This post follows a 74-residue minibinder, built from three helices, against a globin from the bacterium *Marinobacter*. Globins are best known as heme-binding proteins.

The target chain: MYFENLFDSSYERIRQQGDAFFEAFYQRFLASSCLVRQKFYHTDMVAQRRMLKKSFYSMVVFYATGSADGVLVEIGHSHSARRYNVIPALYDFWLESLIATIRQFDSQCDDDVELAWRLVLSPGITYLKFKYDHSGVPSEPRRSA

The starting binder: PTLGDLKRVSRVGLDTLEDLIDEGAPREELADFADLIESSARYIAAGVRSDPEGAARALEAFLASLEALKARFQ

Backbone model:
Amino acid sequence: MYFENLFDSSYERIRQQGDAFFEAFYQRFLASSCLVRQKFYHTDMVAQRRMLKKSFYSMVVFYATGSADGVLVEIGHSHSARRYNVIPALYDFWLESLIATIRQFDSQCDDDVELAWRLVLSPGITYLKFKYDHSGVPSEPRRSA
Amino acid sequence: PTLGDLKRVSRVGLDTLEDLIDEGAPREELADFADLIESSARYIAAGVRSDPEGAARALEAFLASLEALKARFQ
Repeated sequence: MYFENLFDSSYERIRQQGDAFFEAFYQRFLASSCLVRQKFYHTDMVAQRRMLKKSFYSMVVFYATGSADGVLVEIGHSHSARRYNVIPALYDFWLESLIATIRQFDSQCDDDVELAWRLVLSPGITYLKFKYDHSGVPSEPRRSA
Repeated sequence: PTLGDLKRVSRVGLDTLEDLIDEGAPREELADFADLIESSARYIAAGVRSDPEGAARALEAFLASLEALKARFQ
């Protein structure tokens, strides 16, 4: 599809940037707010960059599951007015820092390329934001477990 | 999932695994990531086979791994 092809092409251009991209992304993420810096103050920077790479993979897989339709519908049915007590700002800082870094490094990034990245990554982020304070909500607790 | 999804997930998974190895990730971390790749692959395979029970089990395993990753942001 059009946007998936834009994502794939932009991903290839970003991969050609090597570690420079992830270094810039990590520094932008740390600079995005004091909340981020406080959360990661004593974290091994190399390990943290690996965690960001694994997070990115997980979002790509989540998109491929088609779970935006199925999982989000299931969350909606199970959502009994429980409010989220999550720190959604951390996920927002992650995404916005990534998008801004893509615009910095991908000379072909335009609004459609940016939208392509958001379409692929946002379903997984939305899932994580909803699941943070909803342990047990997507399904009834198993009695026979 | 589409064939395009399979290609994308495989490409990003291989790229990520190579990066973790080249950066000297601990063996336990590499094993955990390989488990994440496995659950992802099982989900896609179940989808290709039209096996809804297999897909549900693989999705549950993947979501559990994703929850563990989310906990690191906490």

Every structure and every verdict here is computed: they report how a prediction model sees the interface, and nobody has measured them in a lab. Whether any of these designs really binds is unknown.

In the starting model, the binder's helix 1 lies along two stretches of the target. Its V9 and V12 pack among target residues Y11, F56, Y57, V60 and V61. Around them sit charges: binder R8 pairs with target D8, R11 with E12, D15 with R15, and D19 with R15 and K53. Helix 2 adds E29, which pairs with target R50 and K54, and F33, L36 and I37, which all touch Y57. Further along, S40 and Y43 reach Y57 and T65. Helix 3 brings a greasier face, with F62, L63, L66, L69 and F73 against target residues such as F62, M51 and L128.

Mutations are tried on the current lead, which at first is this starting design. A mutant replaces the lead only if it scores higher.

## Y43->H

Can histidine stand in for tyrosine near the end of helix 2? The mutant scores far below the current lead, so Y43 stays. In the lead, the Y43 side chain packs on target T65 and hydrogen-bonds to that residue's backbone. With H43, the model no longer settles on a reliable placement for the binder, so there are no new contacts to read. Histidine is the shorter side chain, and it may not reach the target as well from here.

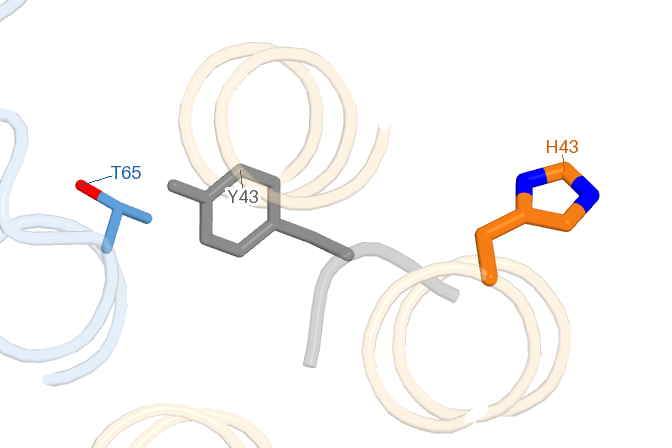
Y43->H laid onto the earlier design's pose, with the old side chain in gray, the new one in orange and target residue T65 in blue. These views use one predicted model apiece and draw its polar contacts as dashes; some don't hold up in repeat predictions, and the text doesn't count them.

## F62->T

What does helix 3 lose if the aromatic ring at position 62 becomes a small, partly polar threonine? A great deal: this mutant falls far behind in the prediction, and the lead is unchanged. Binder F62 sits against target S58, V61 and F62, a mostly greasy patch. Once it is T62, the predicted complex loses its definition. The likely reason is lost bulk, since threonine can cover much less of that surface than a phenylalanine ring.

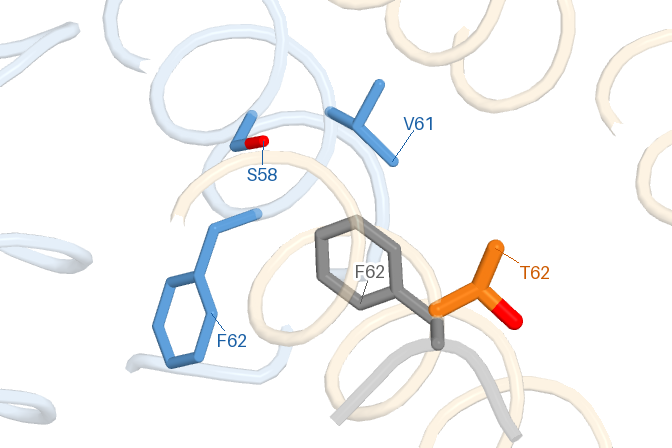
F62->T laid onto the earlier design's pose, with target residues S58, V61 and F62.

## S40->L

Would a larger, greasy side chain do more than serine in the middle of helix 2? It is predicted to be harmful, and by a wide margin, so S40 remains. The serine is small enough to rest on target V61 while hydrogen-bonding to target Y57. L40 cannot make that hydrogen bond, and it needs more room. Either could matter, but the model offers no dependable pose that would show which.

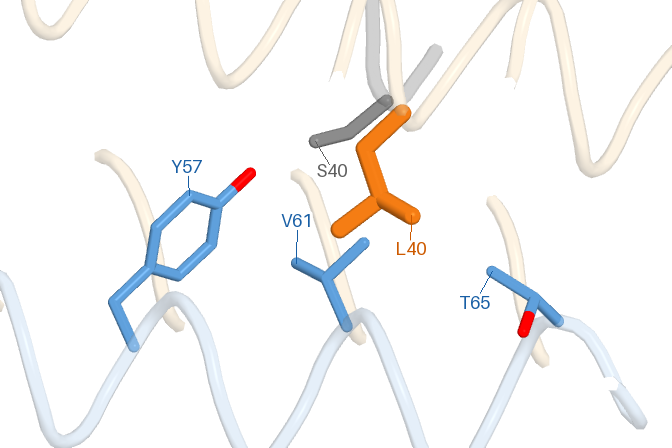
S40->L laid onto the earlier design's pose, with target residues Y57, V61 and T65.

## E23->A with L66->D

What if one mutation removes a charge from helix 1 while another adds one to helix 3? The pair brings a large predicted loss, and the lead stands. Binder E23 packs on target R50 and forms a salt bridge with K53; A23 can do no such pairing. Binder L66 packs on target L128, where an aspartate would put a charge against a greasy neighbor. Both changes look unfavorable on paper, but they were made together and the interface is no longer resolved, so the blame can't be divided.

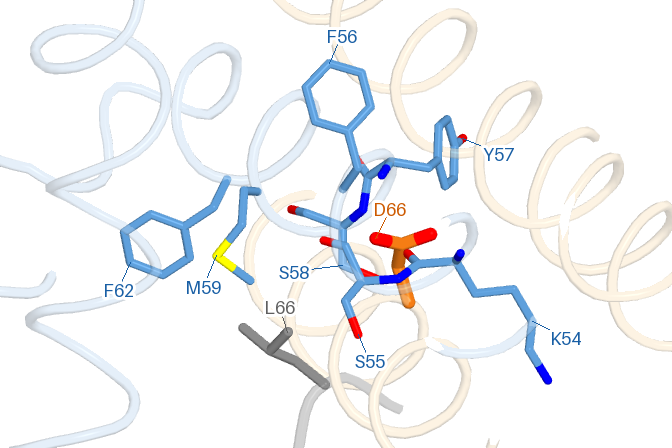
L66->D laid onto the earlier design's pose, with target residues K54 to M59 and F62.

## R8->G with F73->H

Can the binder give up a large side chain on helix 1 and an aromatic one at the far end of helix 3? The double mutant scores far below the lead and is set aside. R8 had packed on target F7 and V60 and paired with D8; G8 has no side chain and only grazes V60. F73 had touched target F40, M51 and Y91, while H73 keeps M51 and gains a hydrogen bond to K54. That one new bond seems a poor return for the charge pair and the packing lost, though the two mutations' shares remain unknown.

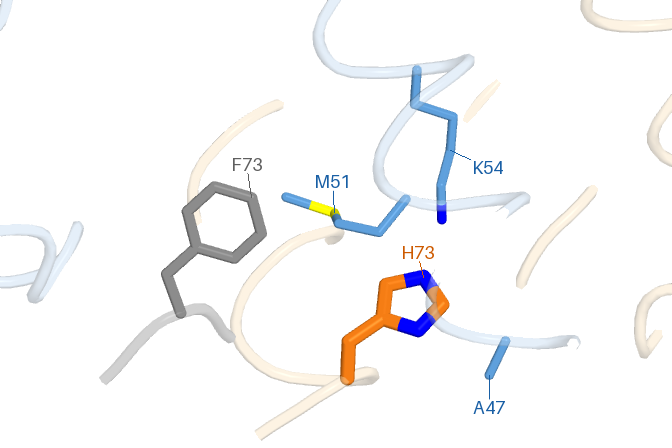
F73->H, with the old binder laid onto the new pose and target residues A47, M51 and K54.

## D5->F

Binder D5 sits uncomfortably near target E4, another acid. Does an aromatic ring serve better? No: the mutant comes out behind, a plain loss though not among the largest, and D5 is kept. This is a surprise from the contacts alone. F5 packs on target E4, F7, V60, Y63 and V120, where D5 had touched only A64, and the like charges are gone. Nearby, R8 loses its packing on V60 and V9 its packing on Y57. Those losses may count, but the contacts don't settle why the result is worse.

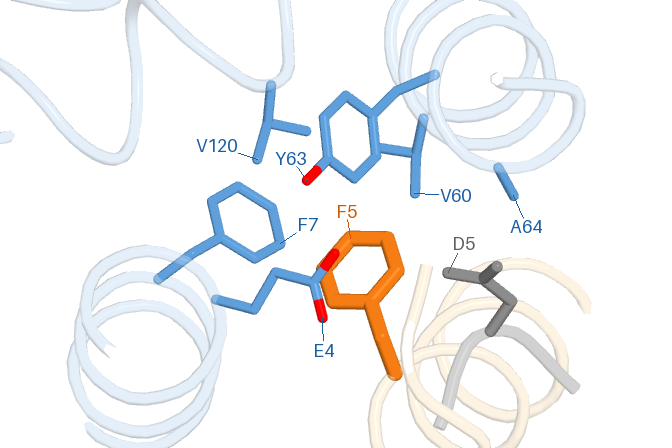
D5->F, with target residues E4, F7, V60, Y63, A64 and V120.

## F62->Y

What changes if position 62 keeps its ring but gains a hydroxyl? This mutant scores far above the lead and replaces it, so Y62 is carried forward. The contacts do little to explain the gain. The whole pose shifts, and Y62 itself holds no lasting contact with the target, whereas F62 had packed on S58, V61 and F62. V9 picks up target V60, while E23, L66 and L69 each lose some packing. Tyrosine's hydroxyl does make it easier to leave exposed than phenylalanine, which would fit a side chain that now sits off the interface.

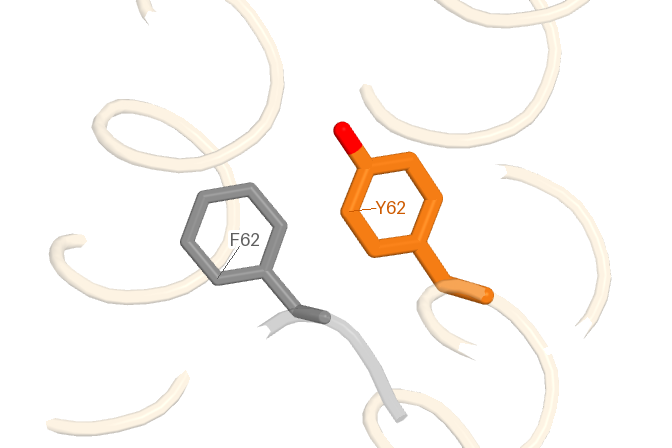
F62->Y, with the old binder laid onto the new pose and no target residue close enough to be drawn.

## E23->K with A25->M

How does the current lead take a reversed charge at the end of helix 1 and a longer side chain in the loop just after it? Badly: the pair is predicted to be very harmful, and neither mutation is kept. E23 forms a salt bridge with target K53, and A25 packs on target R50. K23 would set a positive charge in a neighborhood that is already positive, so repulsion is a reasonable suspicion. M25 came along with it, however, and no trustworthy pose separates the two.

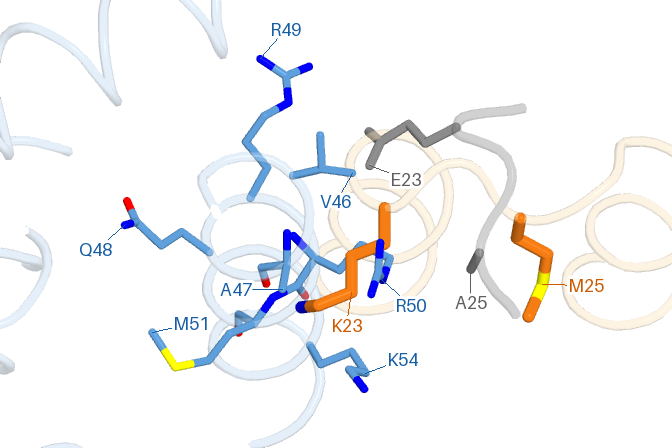
E23->K and A25->M laid onto the earlier design's pose, with target residues V46 to M51 and K54.

## E29->S

Does helix 2 need its acid at position 29, or will a small polar residue do? Serine costs the design heavily in the prediction, and E29 stays. The glutamate packs on target R50 and forms salt bridges with both R50 and K54. Serine carries no charge and is shorter, so it can't replace those pairings. With this single mutation the model loses its grip on how the two proteins meet, which suggests that the acid matters here.

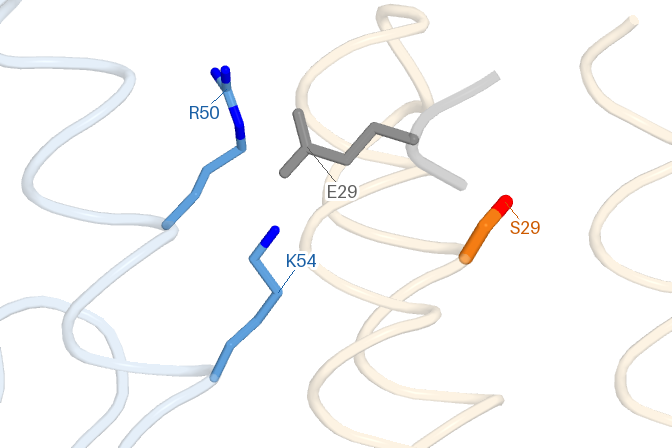
E29->S laid onto the earlier design's pose, with target residues R50 and K54.

## V12->L

Is there room for slightly more bulk in the greasy center of helix 1? The mutation is predicted to be harmless: the mutant scores about level with the lead, which keeps its place with V12. L12 still packs on target Y11 and Y57, and it trades F56 for V60. Around it, R8 gains a salt bridge with target E4 but loses F7, and D15 ends up near the like-charged E12. One greasy side chain replaces another of similar size, so a near-tie is unsurprising.

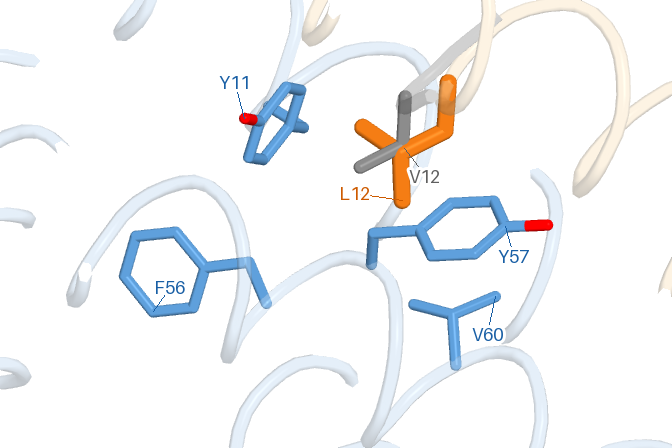
V12->L, with target residues Y11, F56, Y57 and V60.

## D15->E with E29->K

What if one acid is merely lengthened while another is turned into a base? The double mutant ranks far below the lead, which doesn't change. Binder D15 hydrogen-bonds to target Y11 and pairs with R15; E15 keeps the charge on a longer side chain. E29 pairs with target R50 and K54, and K29 would meet those two positive residues with a third. That clash of charge is the more obvious hazard, but the mutations were not separated and the predicted pose is unreliable.

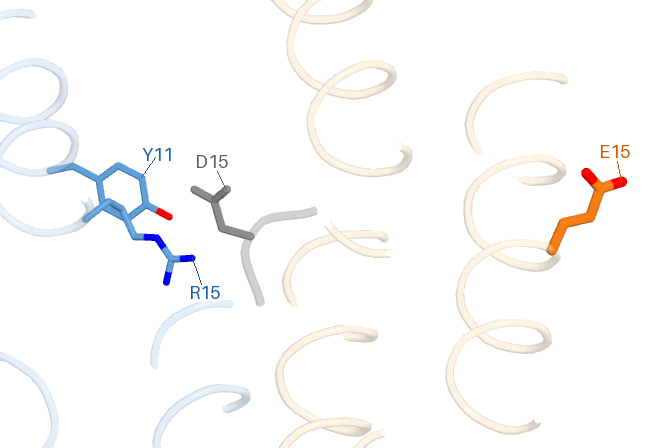
D15->E laid onto the earlier design's pose, with target residues Y11 and R15.

## R8->L with D19->P

Can helix 1 do without a charge at two places? Apparently not: this combination is a large predicted loss, and R8 and D19 both stay. R8 packs on target E4, F7 and V60 and pairs with D8. D19 forms salt bridges with target R15 and K53. Neither leucine nor proline can form a salt bridge, so both sets of pairings go at once. The model can't place the mutant with confidence, and which loss weighs more is left open.

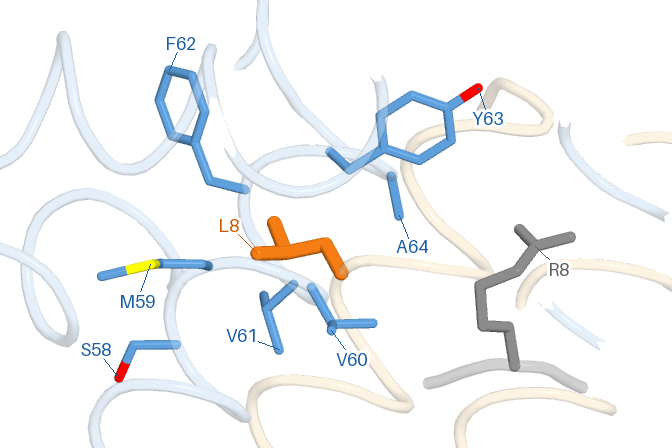
R8->L laid onto the earlier design's pose, with target residues S58 to A64.

## E29->Y with Y43->H

Does histidine at 43 fare any better on the new lead, with a tyrosine placed at 29? The mutant again lands far behind, and the lead is unchanged. Y29 gives up the negative charge that pairs with target R50 and K54, while H43 replaces a tyrosine that packs on T65. Losing the acid may well hurt, but the two mutations arrive together, and the interface is too uncertain to apportion the damage.

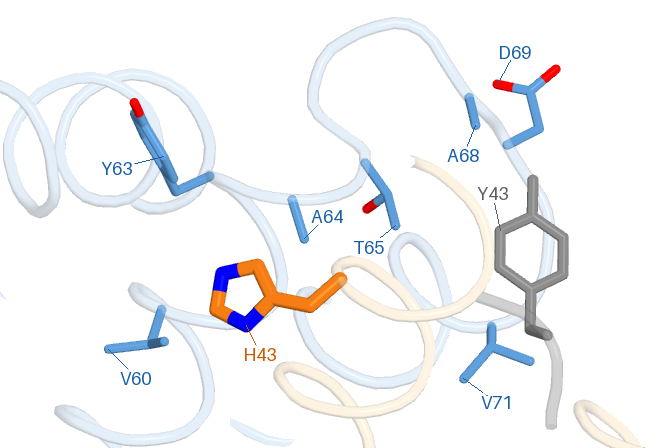
Y43->H laid onto the earlier design's pose, with target residues V60, Y63, A64, T65, A68, D69 and V71.

## V9->R

Could a long, charged side chain find partners where V9 now sits? It finds them, yet the mutant still scores below the lead, and V9 is retained. R9 forms a salt bridge with target D8, hydrogen-bonds to the backbone of V60, and packs on V60 and A64. What it gives up is valine's packing on target Y57 and V61. A plausible reading is that burying a charge among greasy neighbors costs more than the new polar contacts return.

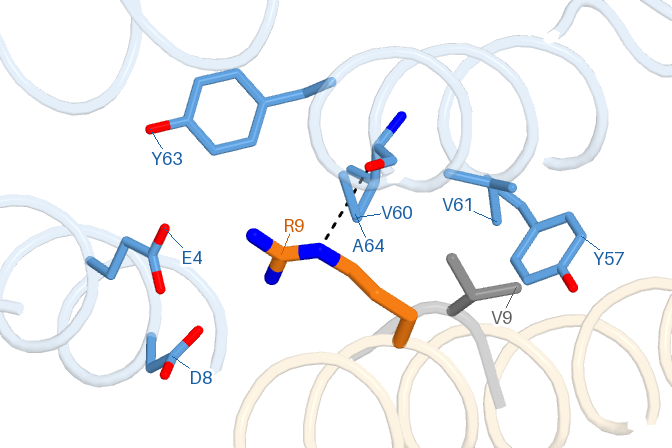
V9->R, with target residues E4, D8, Y57, V60, V61, Y63 and A64.

## R11->Y with D19->Y

What if two charged residues on helix 1 both become tyrosines? The result is far below the lead, so R11 and D19 remain. R11 packs on target Y11 and forms a salt bridge with E12, while D19 pairs with R15 and K53. Tyrosine can offer packing and a hydrogen bond, but not a full charge for those partners. That is a likely weakness of the pair, though no clear pose emerges to confirm it or to single out one mutation.

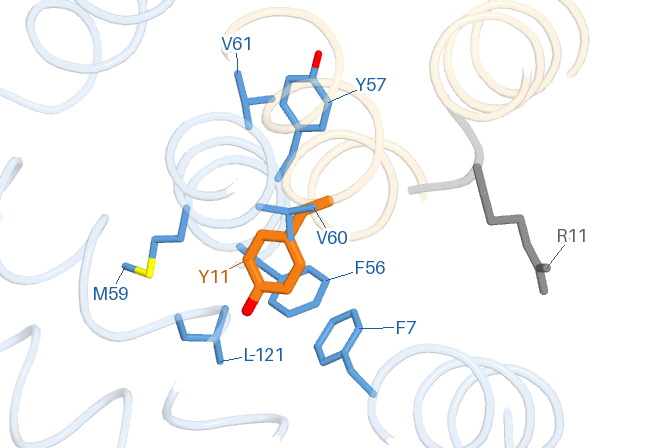
R11->Y laid onto the earlier design's pose, with target residues F7, F56, Y57, M59, V60, V61 and L121.

## R8->Y

Taken alone, can a tyrosine replace the arginine at position 8? The mutant comes out behind, by less than the worst cases but clearly, and R8 holds its place. Y8 still packs on target F7 and V60 and touches D8, so much of the greasy contact survives. The salt bridge with D8 does not, and the packing on E4 goes too. With the packing largely kept, the missing positive charge is the likeliest reason for the drop.

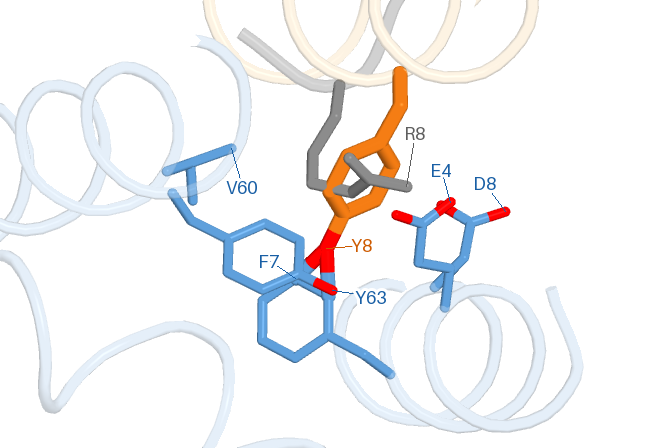
R8->Y, with target residues E4, F7, D8, V60 and Y63.

## I37->M with Y43->R

What happens when helix 2 takes a more flexible greasy residue at 37 and a long, charged one at 43? This mutant scores above the lead and takes over, carrying both mutations forward. M37 packs on target Y57, just as I37 did. R43 gives up the packing on T65 and instead hydrogen-bonds to target S67. Elsewhere D15 gains packing on Y11 and E23 on K53, while D19 loses its salt bridge with K53. Arginine's reach may help at 43, but the two mutations were never tested apart.

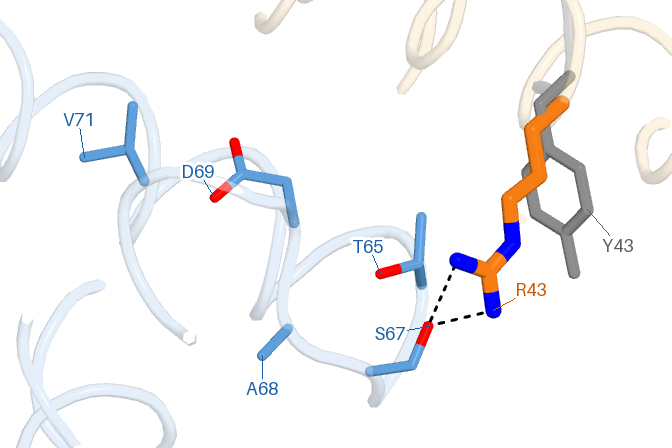
Y43->R, with target residues T65, S67, A68, D69 and V71.

## The final design

The last lead is the overall best, predicted far better than the starting design. It carries F62->Y, I37->M and Y43->R.

The final sequence: PTLGDLKRVSRVGLDTLEDLIDEGAPREELADFADLMESSARRIAAGVRSDPEGAARALEAYLASLEALKARFQ

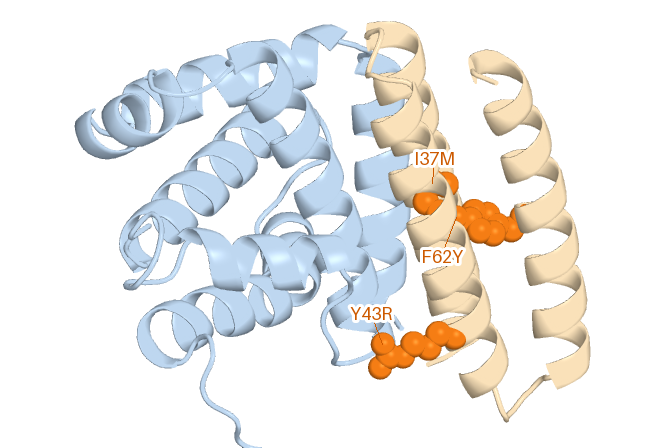
The whole final complex, with the target in pale blue, the binder in pale orange and the side chains that differ from the start as orange spheres.

## What this target wants from a binder

The predictions favor a greasy strip edged with matched charges. At the center of helix 1, positions 9 and 12 want compact greasy side chains against target Y57, V60 and V61. Valine or leucine serves at 12, while arginine at 9 is a predicted loss.

Around that strip, the target's charges call for opposites. Position 8 favors a positive residue facing target D8. Position 29 favors an acid facing R50 and K54; every replacement tried there fares far worse, though only serine was tested alone. Acids at 15, 19 and 23 and a base at 11 also look worth keeping, but more tentatively, because their mutations always came in pairs.

On helix 2, position 40 favors small serine over leucine. Position 37 accepts a greasy residue against Y57, and 43 seems to suit a long arginine better than histidine, with the caveat that arginine arrived alongside M37. On helix 3, position 62 favors tyrosine over phenylalanine, and threonine does badly, for reasons the contacts don't fully reveal.

The things to avoid are lost or reversed charges opposite the target's R50, K53 and K54, and charges set into the greasy strip. More contact is no guarantee either: phenylalanine at position 5 touches more of the target than aspartate and is still predicted to be worse.